The target is a coil containing protein from Synergistaceae bacterium.

Target sequence: MNEMKKREERDLIKKAMEENGLRLTIYQKSCFRNGALIEKILYKGWNDEGEEVASGSCLAKVLESIEKWRERESTVKKPTSATAQS

Starting binder, a nanobody numbered straight along its chain: DVQLVESGGGLVQPGGSLRLSCAASGRTIESYNMGWFRQAPGKAREFVVAIGPGGWRQDAVSLEGRFTISRDNAKNTVYLQINSLRPEDTAVYYCASGESSRRPNLASPPLFDYWGQGTLVTVSS

This is the structural model for those sequences.
């Protein structure tokens, strides 16, 4: 059951990264604690220049990270070349 | 002085499974980044999976989790488990070793300074 939800979440994260032009890397670690297997996961998004611009441990945090990155991109870039002469 | 020797390649049927081994000498694999790459005929070398000293592993997203890295520190050996084999998995598989860094993007070949000679996996239809 939880494995199916984790697969669905991974697919949604992959789609979000692709839609934003980011390359996704997935990091996983299995730990054994108090007789139970605990899995940790970390998702990172990289731009074309190889910089990490987004990250999170779950879909919600990844989407939040992407949104914050896109907001910074929008407020920093001036549309001087895009002030159309049309 | 560092040597990486892959083994376990061979001819397998589609849908099958295969386990590759990488015996290391000259490095204690627990303290280094260890990775698997592959190269199909006529294609560029492709990242498959890697694991760092802290136990964090990185998978190639395009391979859909069919490839699992593990290690046996007592034998100083790294393994690649390949499940649900497909004809497009036919390639020479390379083991690689590199200096550790905190959760870098391990898909970068320049992070690995030692490479094995490779082991051929052929998935025949």
């Amino acid at each position: 059951m939880n494995e199916m939800k984790k697969r669905e979440e991974r697919d949604l994260i992959k789609k979000a990264m692709e839609e934003n032009g980011l390359r996704l890397t997935i990091y996983q670690k299995s730990c054994f604690r108090n007789g139970a297997l605990i899995e940790k996961i970390l998702y990172k998004g990289w731009n074309d220049e190889g910089e990490e611009v987004a990250s999170g441990s779950c879909l919600a945090k990844v989407l939040e990270s992407i949104e914050k990155w896109r907001e910074r991109e929008s407020t920093v870039k001036k549309p001087t070349s895009a002030t159309a002469q049309s | 002085d560092v040597q990486l020797v892959e083994s376990g390649g061979g001819l397998v049927q589609p849908g099958g499974s295969l386990r590759l081994s990488c015996a290391a000498s000259g490095r204690t694999i627990e303290s280094y980044n260890m990775g698997w790459f592959r190269q199909a005929p006529g294609k560029a070398r492709e990242f498959v999976v890697a694991i760092g000293p802290g136990g964090w592993r990185q998978d190639a997203v395009s391979l859909e989790g069919r490839f699992t890295i593990s290690r046996d520190n007592a034998k100083n050996t790294v393994y690649l488990q390949i499940n649900s084999l497909r004809p497009e998995d036919t390639a020479v598989y390379y083991c690689a070793s590199g200096e550790s860094s905190r959760r870098p993007n391990l898909a970068s070949p320049p992070l690995f300074d030692y490479w094995g000679q490779g082991t051929l996996v052929t998935v025949s239809s």

Every structure and every outcome below is computed; none is measured in a laboratory.

## Round 1: Q58I/D59G/N105H

Problem: The starting design is the first incumbent. Q58 and D59 sit in its CDR2, N105 in its CDR3. Would the Q58I/D59G/N105H variant outcompete the incumbent for the target?

Solution: No, it is predicted to lose, and the starting design stays. In the incumbent, Q58 packs against the target's T25 and Y27 and hydrogen-bonds to Y27, N105 packs against the target's W46, and D59 only grazes I26 and Q28. The variant's modelled pose is too uncertain to read new contacts from. One plausible reason is that isoleucine, being non-polar, cannot replace Q58's hydrogen bond. With three mutations together, the blame can't be assigned.

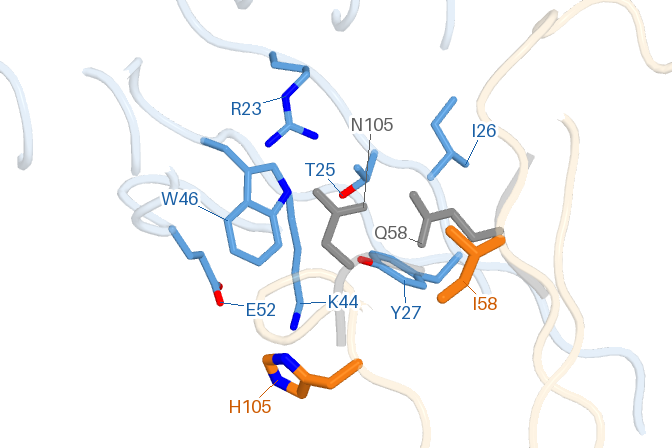
Q58I and N105H, with the variant laid onto the earlier design's pose; the old side chains are gray, the new ones orange, and the target's residues, including T25, Y27 and W46, blue. Dashes in these pictures mark polar contacts in a single prediction; the description keeps to bonds found in a majority of the models.

## Round 2: R57N/N105Y

Problem: R57 is in CDR2 and N105 in CDR3. With respect to the target, does the R57N/N105Y variant bind more tightly than the incumbent?

Solution: No; predicted binding is weaker, and the incumbent stays. R57 shares a backbone-to-backbone hydrogen bond with the target's Q28 and packs against it, while N105 rests on the target's W46. Where N57 and Y105 settle is unclear in the model. Tyrosine is much larger than asparagine, so crowding at 105 is a possible cause, but R57N changes at the same time and neither mutation is isolated.

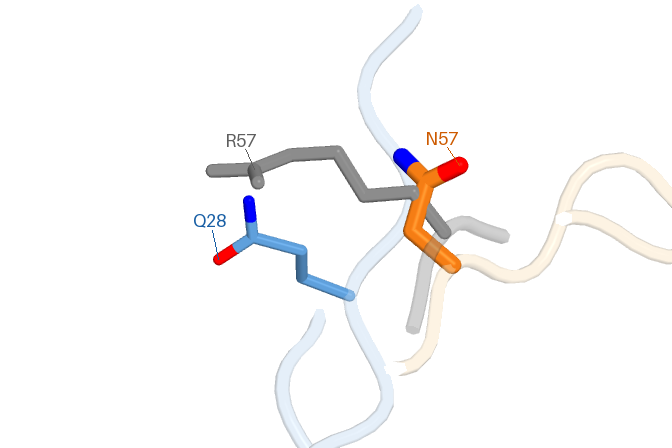
R57N beside the target's Q28.

## Round 3: G52T/A107E

Problem: G52 is in CDR2 and A107 in CDR3. For binding to the target, is G52T/A107E an upgrade or a downgrade?

Solution: An upgrade, by prediction, so both mutations carry forward into a new incumbent. Neither G52 nor A107 has a steady contact with the target, and T52 gains none. E107, however, forms a salt bridge with the target's R23. Opposite charges attract, so this new pair probably contributes to the gain, though G52T is never tested apart from it.

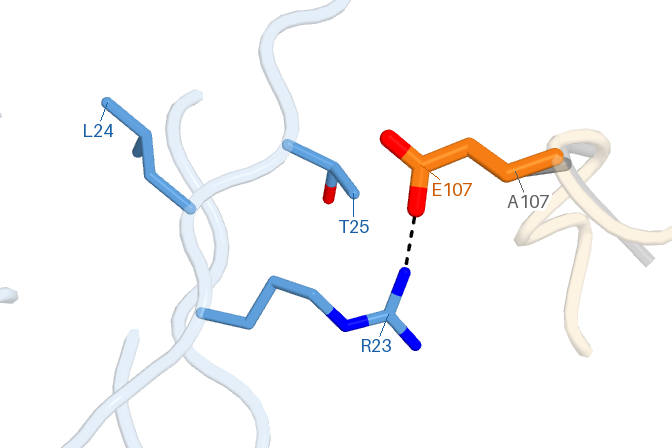
A107E, with the target's R23, L24 and T25.

## Round 4: R57E/N105F

Problem: The same CDR2 and CDR3 positions as in round 2 change again, to different residues. Would R57E/N105F make the binder better?

Solution: Probably not; it is predicted to be far worse, and the incumbent stays. R57 now forms a salt bridge with the target's E39, besides its backbone bond and packing at Q28. N105 still packs against W46. The variant's own contacts can't be read with confidence. Glutamate reverses the charge at 57, so it would probably repel E39 where arginine attracts it. How much N105F adds to the loss is unknown.

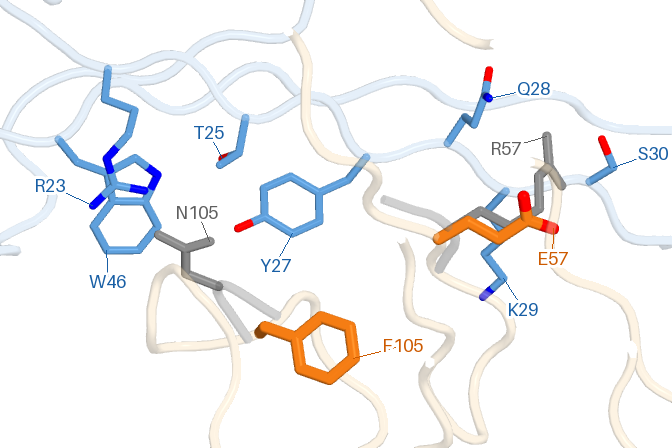
R57E and N105F, with the target's Q28, S30 and W46 among the residues drawn.

## Round 5: R57Y/Q58W

Problem: Two neighbours in CDR2 both become aromatic. Would the R57Y/Q58W variant outcompete the incumbent for the target?

Solution: No, it is predicted to lose, and the incumbent stays. The binder takes up a different pose. Y57 makes its backbone hydrogen bond with the target's S30 instead of Q28, and both the Q28 packing and the E39 salt bridge disappear. W58 packs on Y27, K29 and L42, where Q58 packs on T25 and Y27. Tryptophan's bulk may help force the shift, but the two mutations can't be separated.

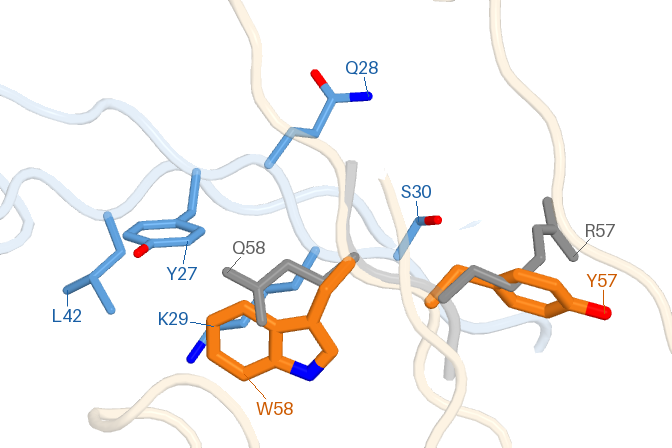
R57Y and Q58W, with the old binder laid onto the new pose, near the target's Y27, Q28, K29, S30 and L42.

## Round 6: W56N/P104L

Problem: W56 is in CDR2 and P104 in CDR3. With respect to the target, does the W56N/P104L variant bind more tightly than the incumbent?

Solution: No; predicted binding is far weaker, and the incumbent stays. W56 spreads over five target residues, Y27, Q28, K29, K40 and L42, while P104's backbone hydrogen-bonds to Y27. The model gives no dependable placement for N56 or L104. Asparagine is small and polar, so it probably can't cover the surface that the large aromatic ring covers. P104L may also share in the loss.

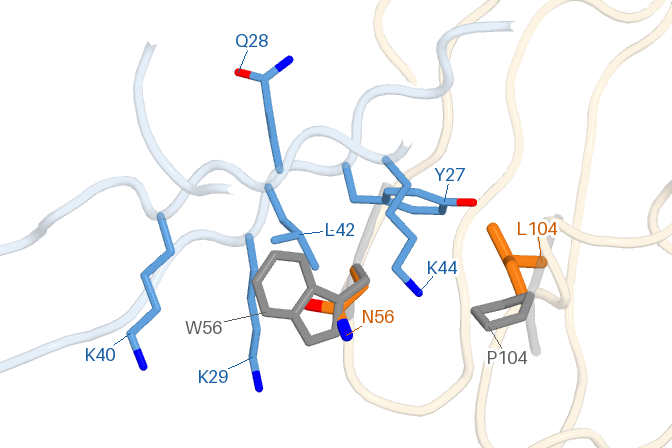
W56N and P104L, with the variant laid onto the earlier design's pose, near target residues including Y27, K40 and L42.

## Round 7: R57T/G98R/R103T

Problem: One CDR2 mutation joins two in CDR3. For binding to the target, is R57T/G98R/R103T an upgrade or a downgrade?

Solution: A downgrade, by prediction, and the incumbent stays. Only R57 has steady contacts to lose: the backbone bond and packing at Q28 and the salt bridge with E39. G98 and R103 have no steady contact with the target in this incumbent. The variant's pose is unsettled, so the contacts don't show which of the three mutations does the harm.

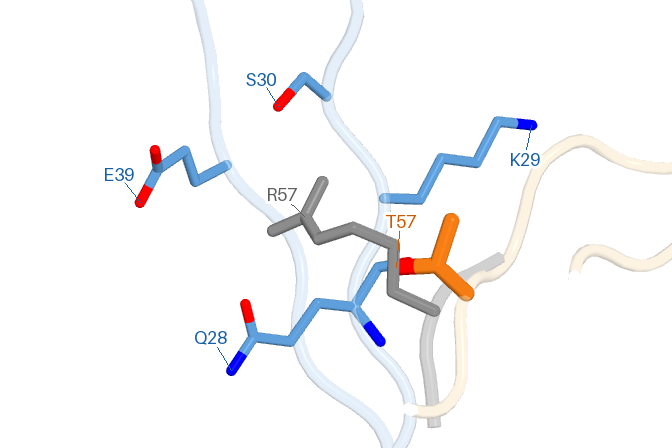
R57T, with the target's Q28, K29, S30 and E39.

## Round 8: R57I/Q58T

Problem: The CDR2 pair at 57 and 58 changes again. Would R57I/Q58T make the binder better?

Solution: Probably not; it is predicted to be worse, and the incumbent stays. R57 brings its Q28 contacts and its salt bridge with E39, and Q58 packs on T25 and Y27. The new side chains have no reliable modelled positions. Isoleucine is greasy and uncharged, which may suit the polar surroundings of Q28 and E39 poorly. Q58T is not isolated, so this round doesn't condemn threonine at 58.

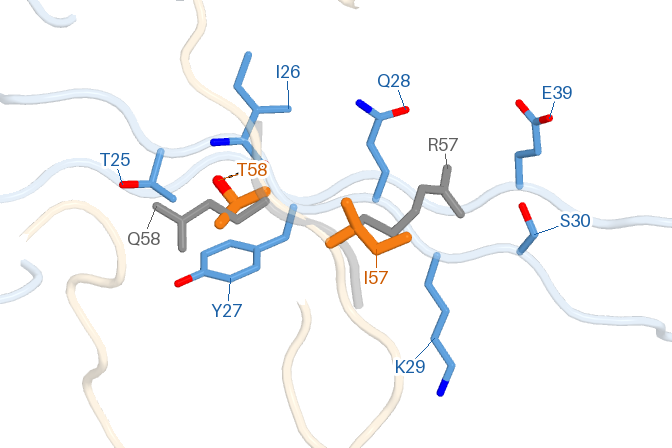
R57I and Q58T, with target residues including T25, Y27, Q28 and E39.

## Round 9: Q58T/P110R

Problem: Q58T returns, this time with P110R in CDR3. Would the Q58T/P110R variant outcompete the incumbent for the target?

Solution: Yes, it is predicted to win, and both mutations carry forward. T58 keeps its packing on Y27, gives up T25, and its side chain hydrogen-bonds to the backbone of I26. Threonine is small and polar, which probably suits this spot. R110 makes no steady contact. Elsewhere, N105's side chain gains a hydrogen bond to the backbone of G50 and L106 packs on Y27, while V61 loses its packing on K14 and L24. P110R may still matter indirectly.

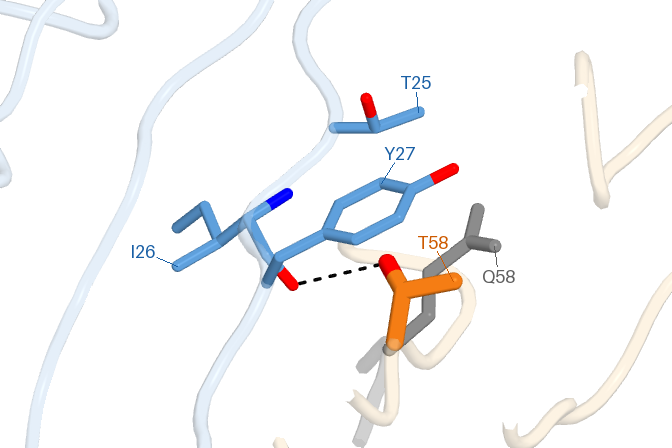
Q58T, with the target's T25, I26 and Y27.

## Round 10: T58P/E107R

Problem: Two residues introduced in earlier rounds change, T58 in CDR2 and E107 in CDR3. With respect to the target, does the T58P/E107R variant bind more tightly than the incumbent?

Solution: No; predicted binding is far weaker, and the incumbent stays. T58 offers its hydrogen bond to I26 and its packing on Y27; E107 offers its salt bridge with R23 and packing on T25. The replacement contacts can't be modelled confidently. Arginine at 107 would probably repel the target's R23, since both are positive. T58P puts other contacts at risk, so the loss may have two sources.

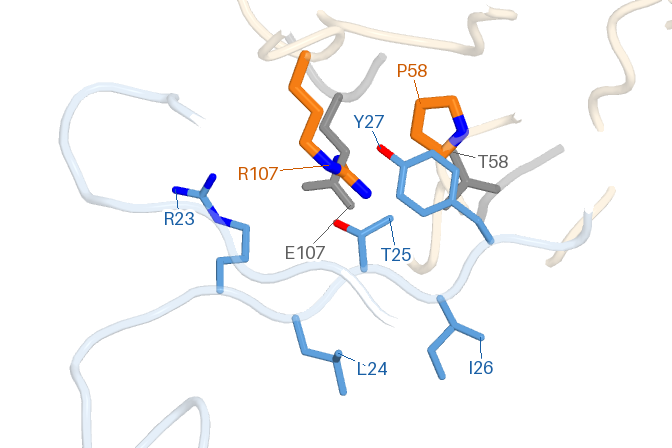
T58P and E107R, with the target's R23, L24, T25, I26 and Y27.

## Round 11: R57T/T58N/E107A

Problem: Three contacting residues change together, two in CDR2 and one in CDR3. For binding to the target, is R57T/T58N/E107A an upgrade or a downgrade?

Solution: A downgrade, and a large one by prediction; the incumbent stays. At stake are R57's contacts with Q28 and E39, T58's with I26 and Y27, and E107's with R23 and T25. No trustworthy new contacts emerge. Alanine has no charge to pair with R23, which is one likely cost, but the round can't divide the loss among the three.

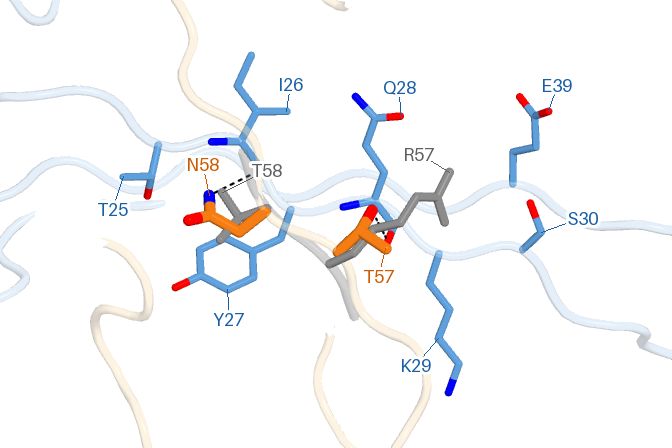
R57T and T58N, with target residues including I26, Y27, Q28 and E39.

## Round 12: R57F/T58N/P104W

Problem: T58N returns, with aromatic residues at 57 in CDR2 and 104 in CDR3. Would R57F/T58N/P104W make the binder better?

Solution: Probably not; it is predicted to be far worse, and the incumbent stays. F57 keeps the backbone bond and packing at Q28 but loses the salt bridge with E39. N58 keeps T58's listed contacts with I26 and Y27. W104 loses the backbone bond to Y27 and only brushes W46 and G50. N105 trades its bond to G50 for packing on T25, and L106 gains a backbone bond to Y27. These mixed changes don't fully explain so large a drop.

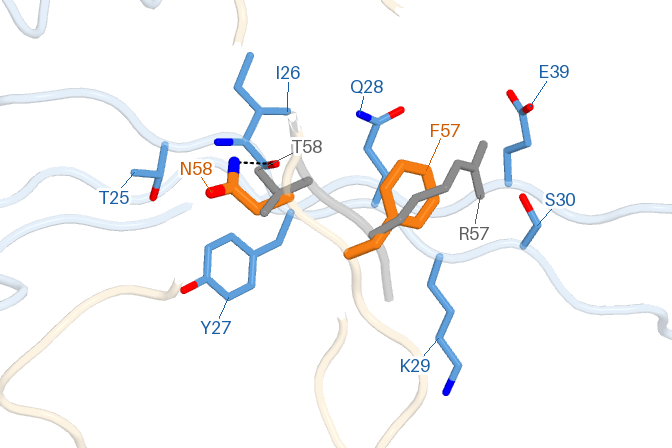
R57F and T58N, with target residues including I26, Y27, Q28 and E39.

## Round 13: G54E/P104L/S108L

Problem: G54 is in CDR2, P104 and S108 in CDR3. Would the G54E/P104L/S108L variant outcompete the incumbent for the target?

Solution: Yes, it is predicted to win, and all three mutations carry forward. E54 retains G54's backbone hydrogen bond to the target's K29. L104 loses P104's backbone bond to Y27 and only skims W46, while L108 has no steady contact. R57's packing on Q28 and N105's bond to G50 also go. The contacts alone therefore don't explain the gain; glutamate's negative charge near positive K29 may help.

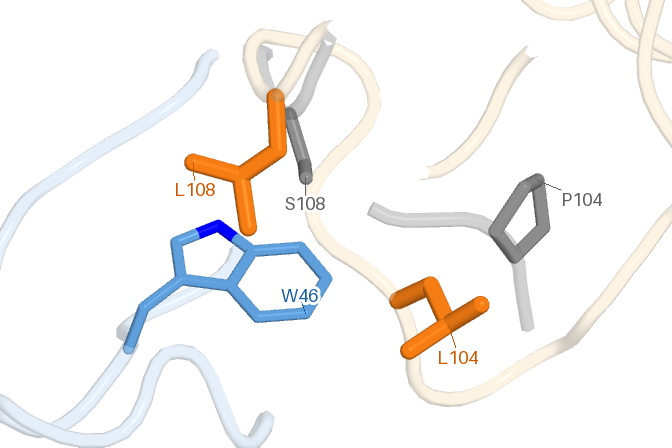
P104L and S108L, with the target's W46.

## Round 14: E30S/R57T

Problem: E30 is in CDR1 and R57 in CDR2. With respect to the target, does the E30S/R57T variant bind more tightly than the incumbent?

Solution: No; predicted binding is essentially unchanged, and the incumbent stays. T57 keeps the backbone-to-backbone bond with Q28. It loses R57's hydrogen bond to S30 and salt bridge with E39, but its side chain gains a hydrogen bond to Q28's backbone. Threonine is polar, so this exchange may roughly balance. Position 30 has no steady contact before or after.

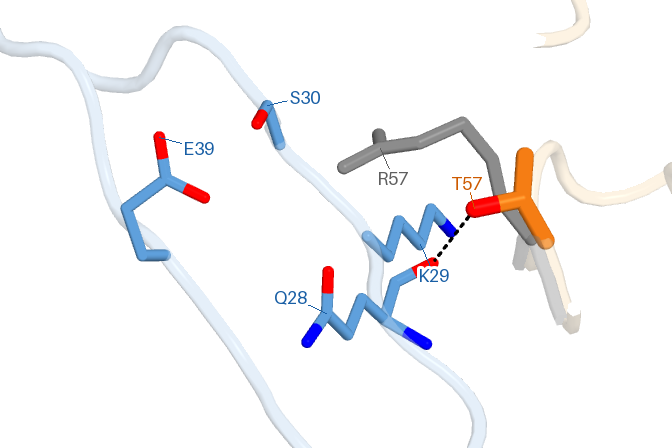
R57T, with the target's Q28, K29, S30 and E39.

## Round 15: N33D/R57T/L111V

Problem: R57T returns, now with N33D in CDR1 and L111V in CDR3. For binding to the target, is N33D/R57T/L111V an upgrade or a downgrade?

Solution: An upgrade, by prediction, and all three mutations carry forward. T57 makes the same exchange as in round 14, giving up S30 and E39 for a second hydrogen bond at Q28. Positions 33 and 111 have no steady target contacts. N105 gains packing on G50, and L106 loses its packing on Y27. Because R57T looks neutral alongside E30S, N33D or L111V may supply the gain, but the contacts don't show how.

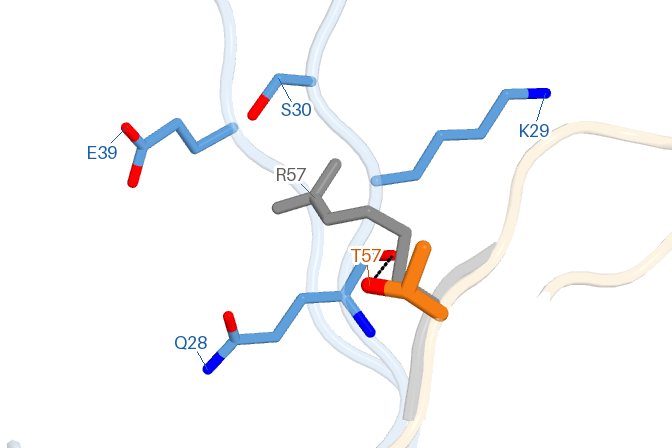
R57T in this variant, with the target's Q28, K29, S30 and E39.

## Round 16: E54D/G98I

Problem: E54 is in CDR2 and G98 in CDR3. Would E54D/G98I make the binder better?

Solution: Probably, yes; it is predicted to be better, and both mutations carry forward. D54 preserves the backbone bond to K29, and aspartate keeps the negative charge on a shorter side chain. I98 makes no steady contact. T58 regains packing on T25, but E107 loses its salt bridge with R23 and its packing on T25, and R110 loses a hydrogen bond to E49's backbone. On contacts alone, the improvement remains unexplained.

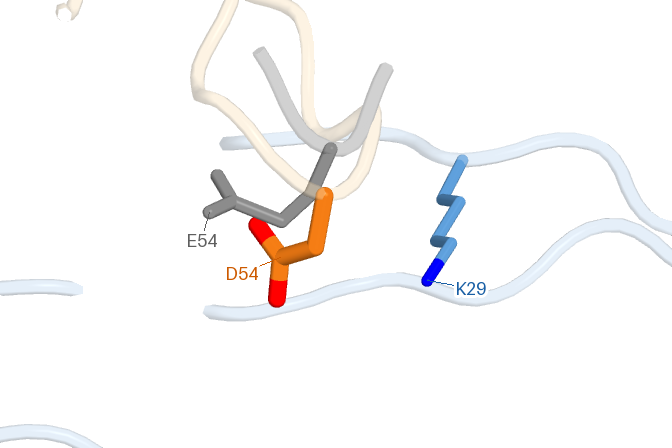
E54D, with the target's K29.

## Round 17: T58S/R103T

Problem: T58 is in CDR2 and R103 in CDR3. Would the T58S/R103T variant outcompete the incumbent for the target?

Solution: No, it is predicted to lose by a wide margin, and the incumbent stays. S58 keeps the bond to I26 and the packing on Y27 but loses T25. R103 gives up much more: a backbone-to-backbone bond, packing and a salt bridge, all with the target's E52. T103 only touches W46 and G50 lightly. L104 also loses E51, and N105 loses G50, while E107 regains T25. Uncharged threonine can't pair with E52, a likely major cost.

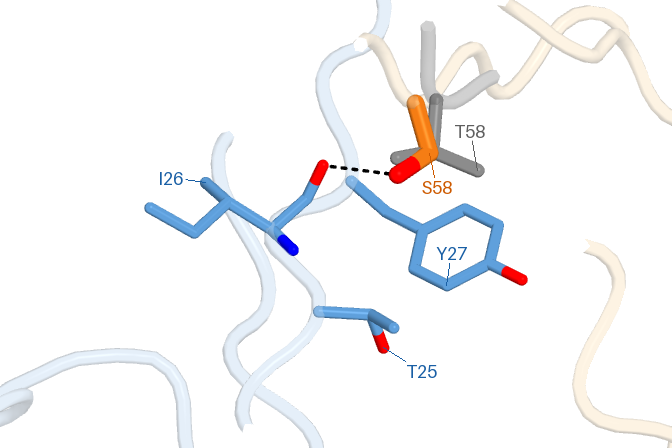
T58S, with the target's T25, I26 and Y27.

## The overall best

The best design is the incumbent from round 16, predicted to bind far better than the starting design.

Final binder sequence: DVQLVESGGGLVQPGGSLRLSCAASGRTIESYDMGWFRQAPGKAREFVVAITPDGWTTDAVSLEGRFTISRDNAKNTVYLQINSLRPEDTAVYYCASIESSRRLNLELPRVFDYWGQGTLVTVSS

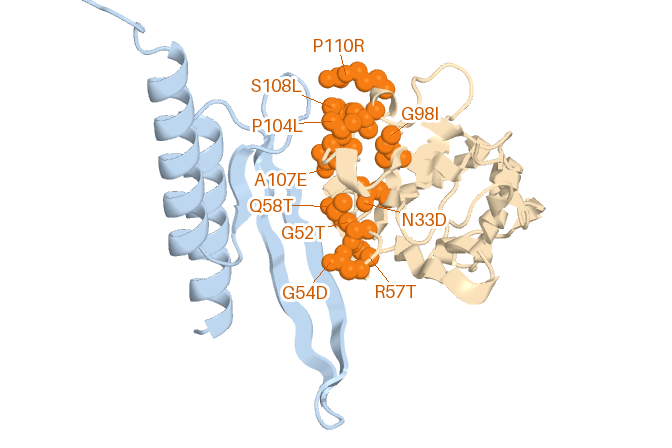
The whole final complex, with the target pale blue, the binder pale orange, and the side chains that differ from the start shown as orange spheres.

## What this target wants from a binder

The predictions favor a large aromatic side chain at 56, where tryptophan covers Y27, Q28, K29, K40, I41 and L42. The one replacement tried, asparagine, falls far behind, though P104L accompanies it.

At 58, they favor small, polar threonine, which reaches I26's backbone and packs on T25 and Y27. Isoleucine, tryptophan, proline, asparagine and serine appear only in losing combinations. At 57, threonine works in the best design and looks about even with arginine in round 14; glutamate and the greasy or aromatic replacements are best avoided.

Charge matters too. A positive residue at 103 suits E52, and both sets with R103T lose. An acidic residue at 54 sits well near K29, while the backbone bond there survives with glycine, glutamate or aspartate. At 107, glutamate can answer R23, although the final model lacks that contact; arginine and alanine there appear only in losing sets.

Asparagine at 105 is worth keeping beside W46 and G50, since histidine, tyrosine and phenylalanine all lose in company. Position 104 accepts leucine in the best design, while tryptophan appears only in a heavy loss. The benefits of changes at 33, 98, 108, 110 and 111 remain unexplained, so they are weaker guides than the contacting positions.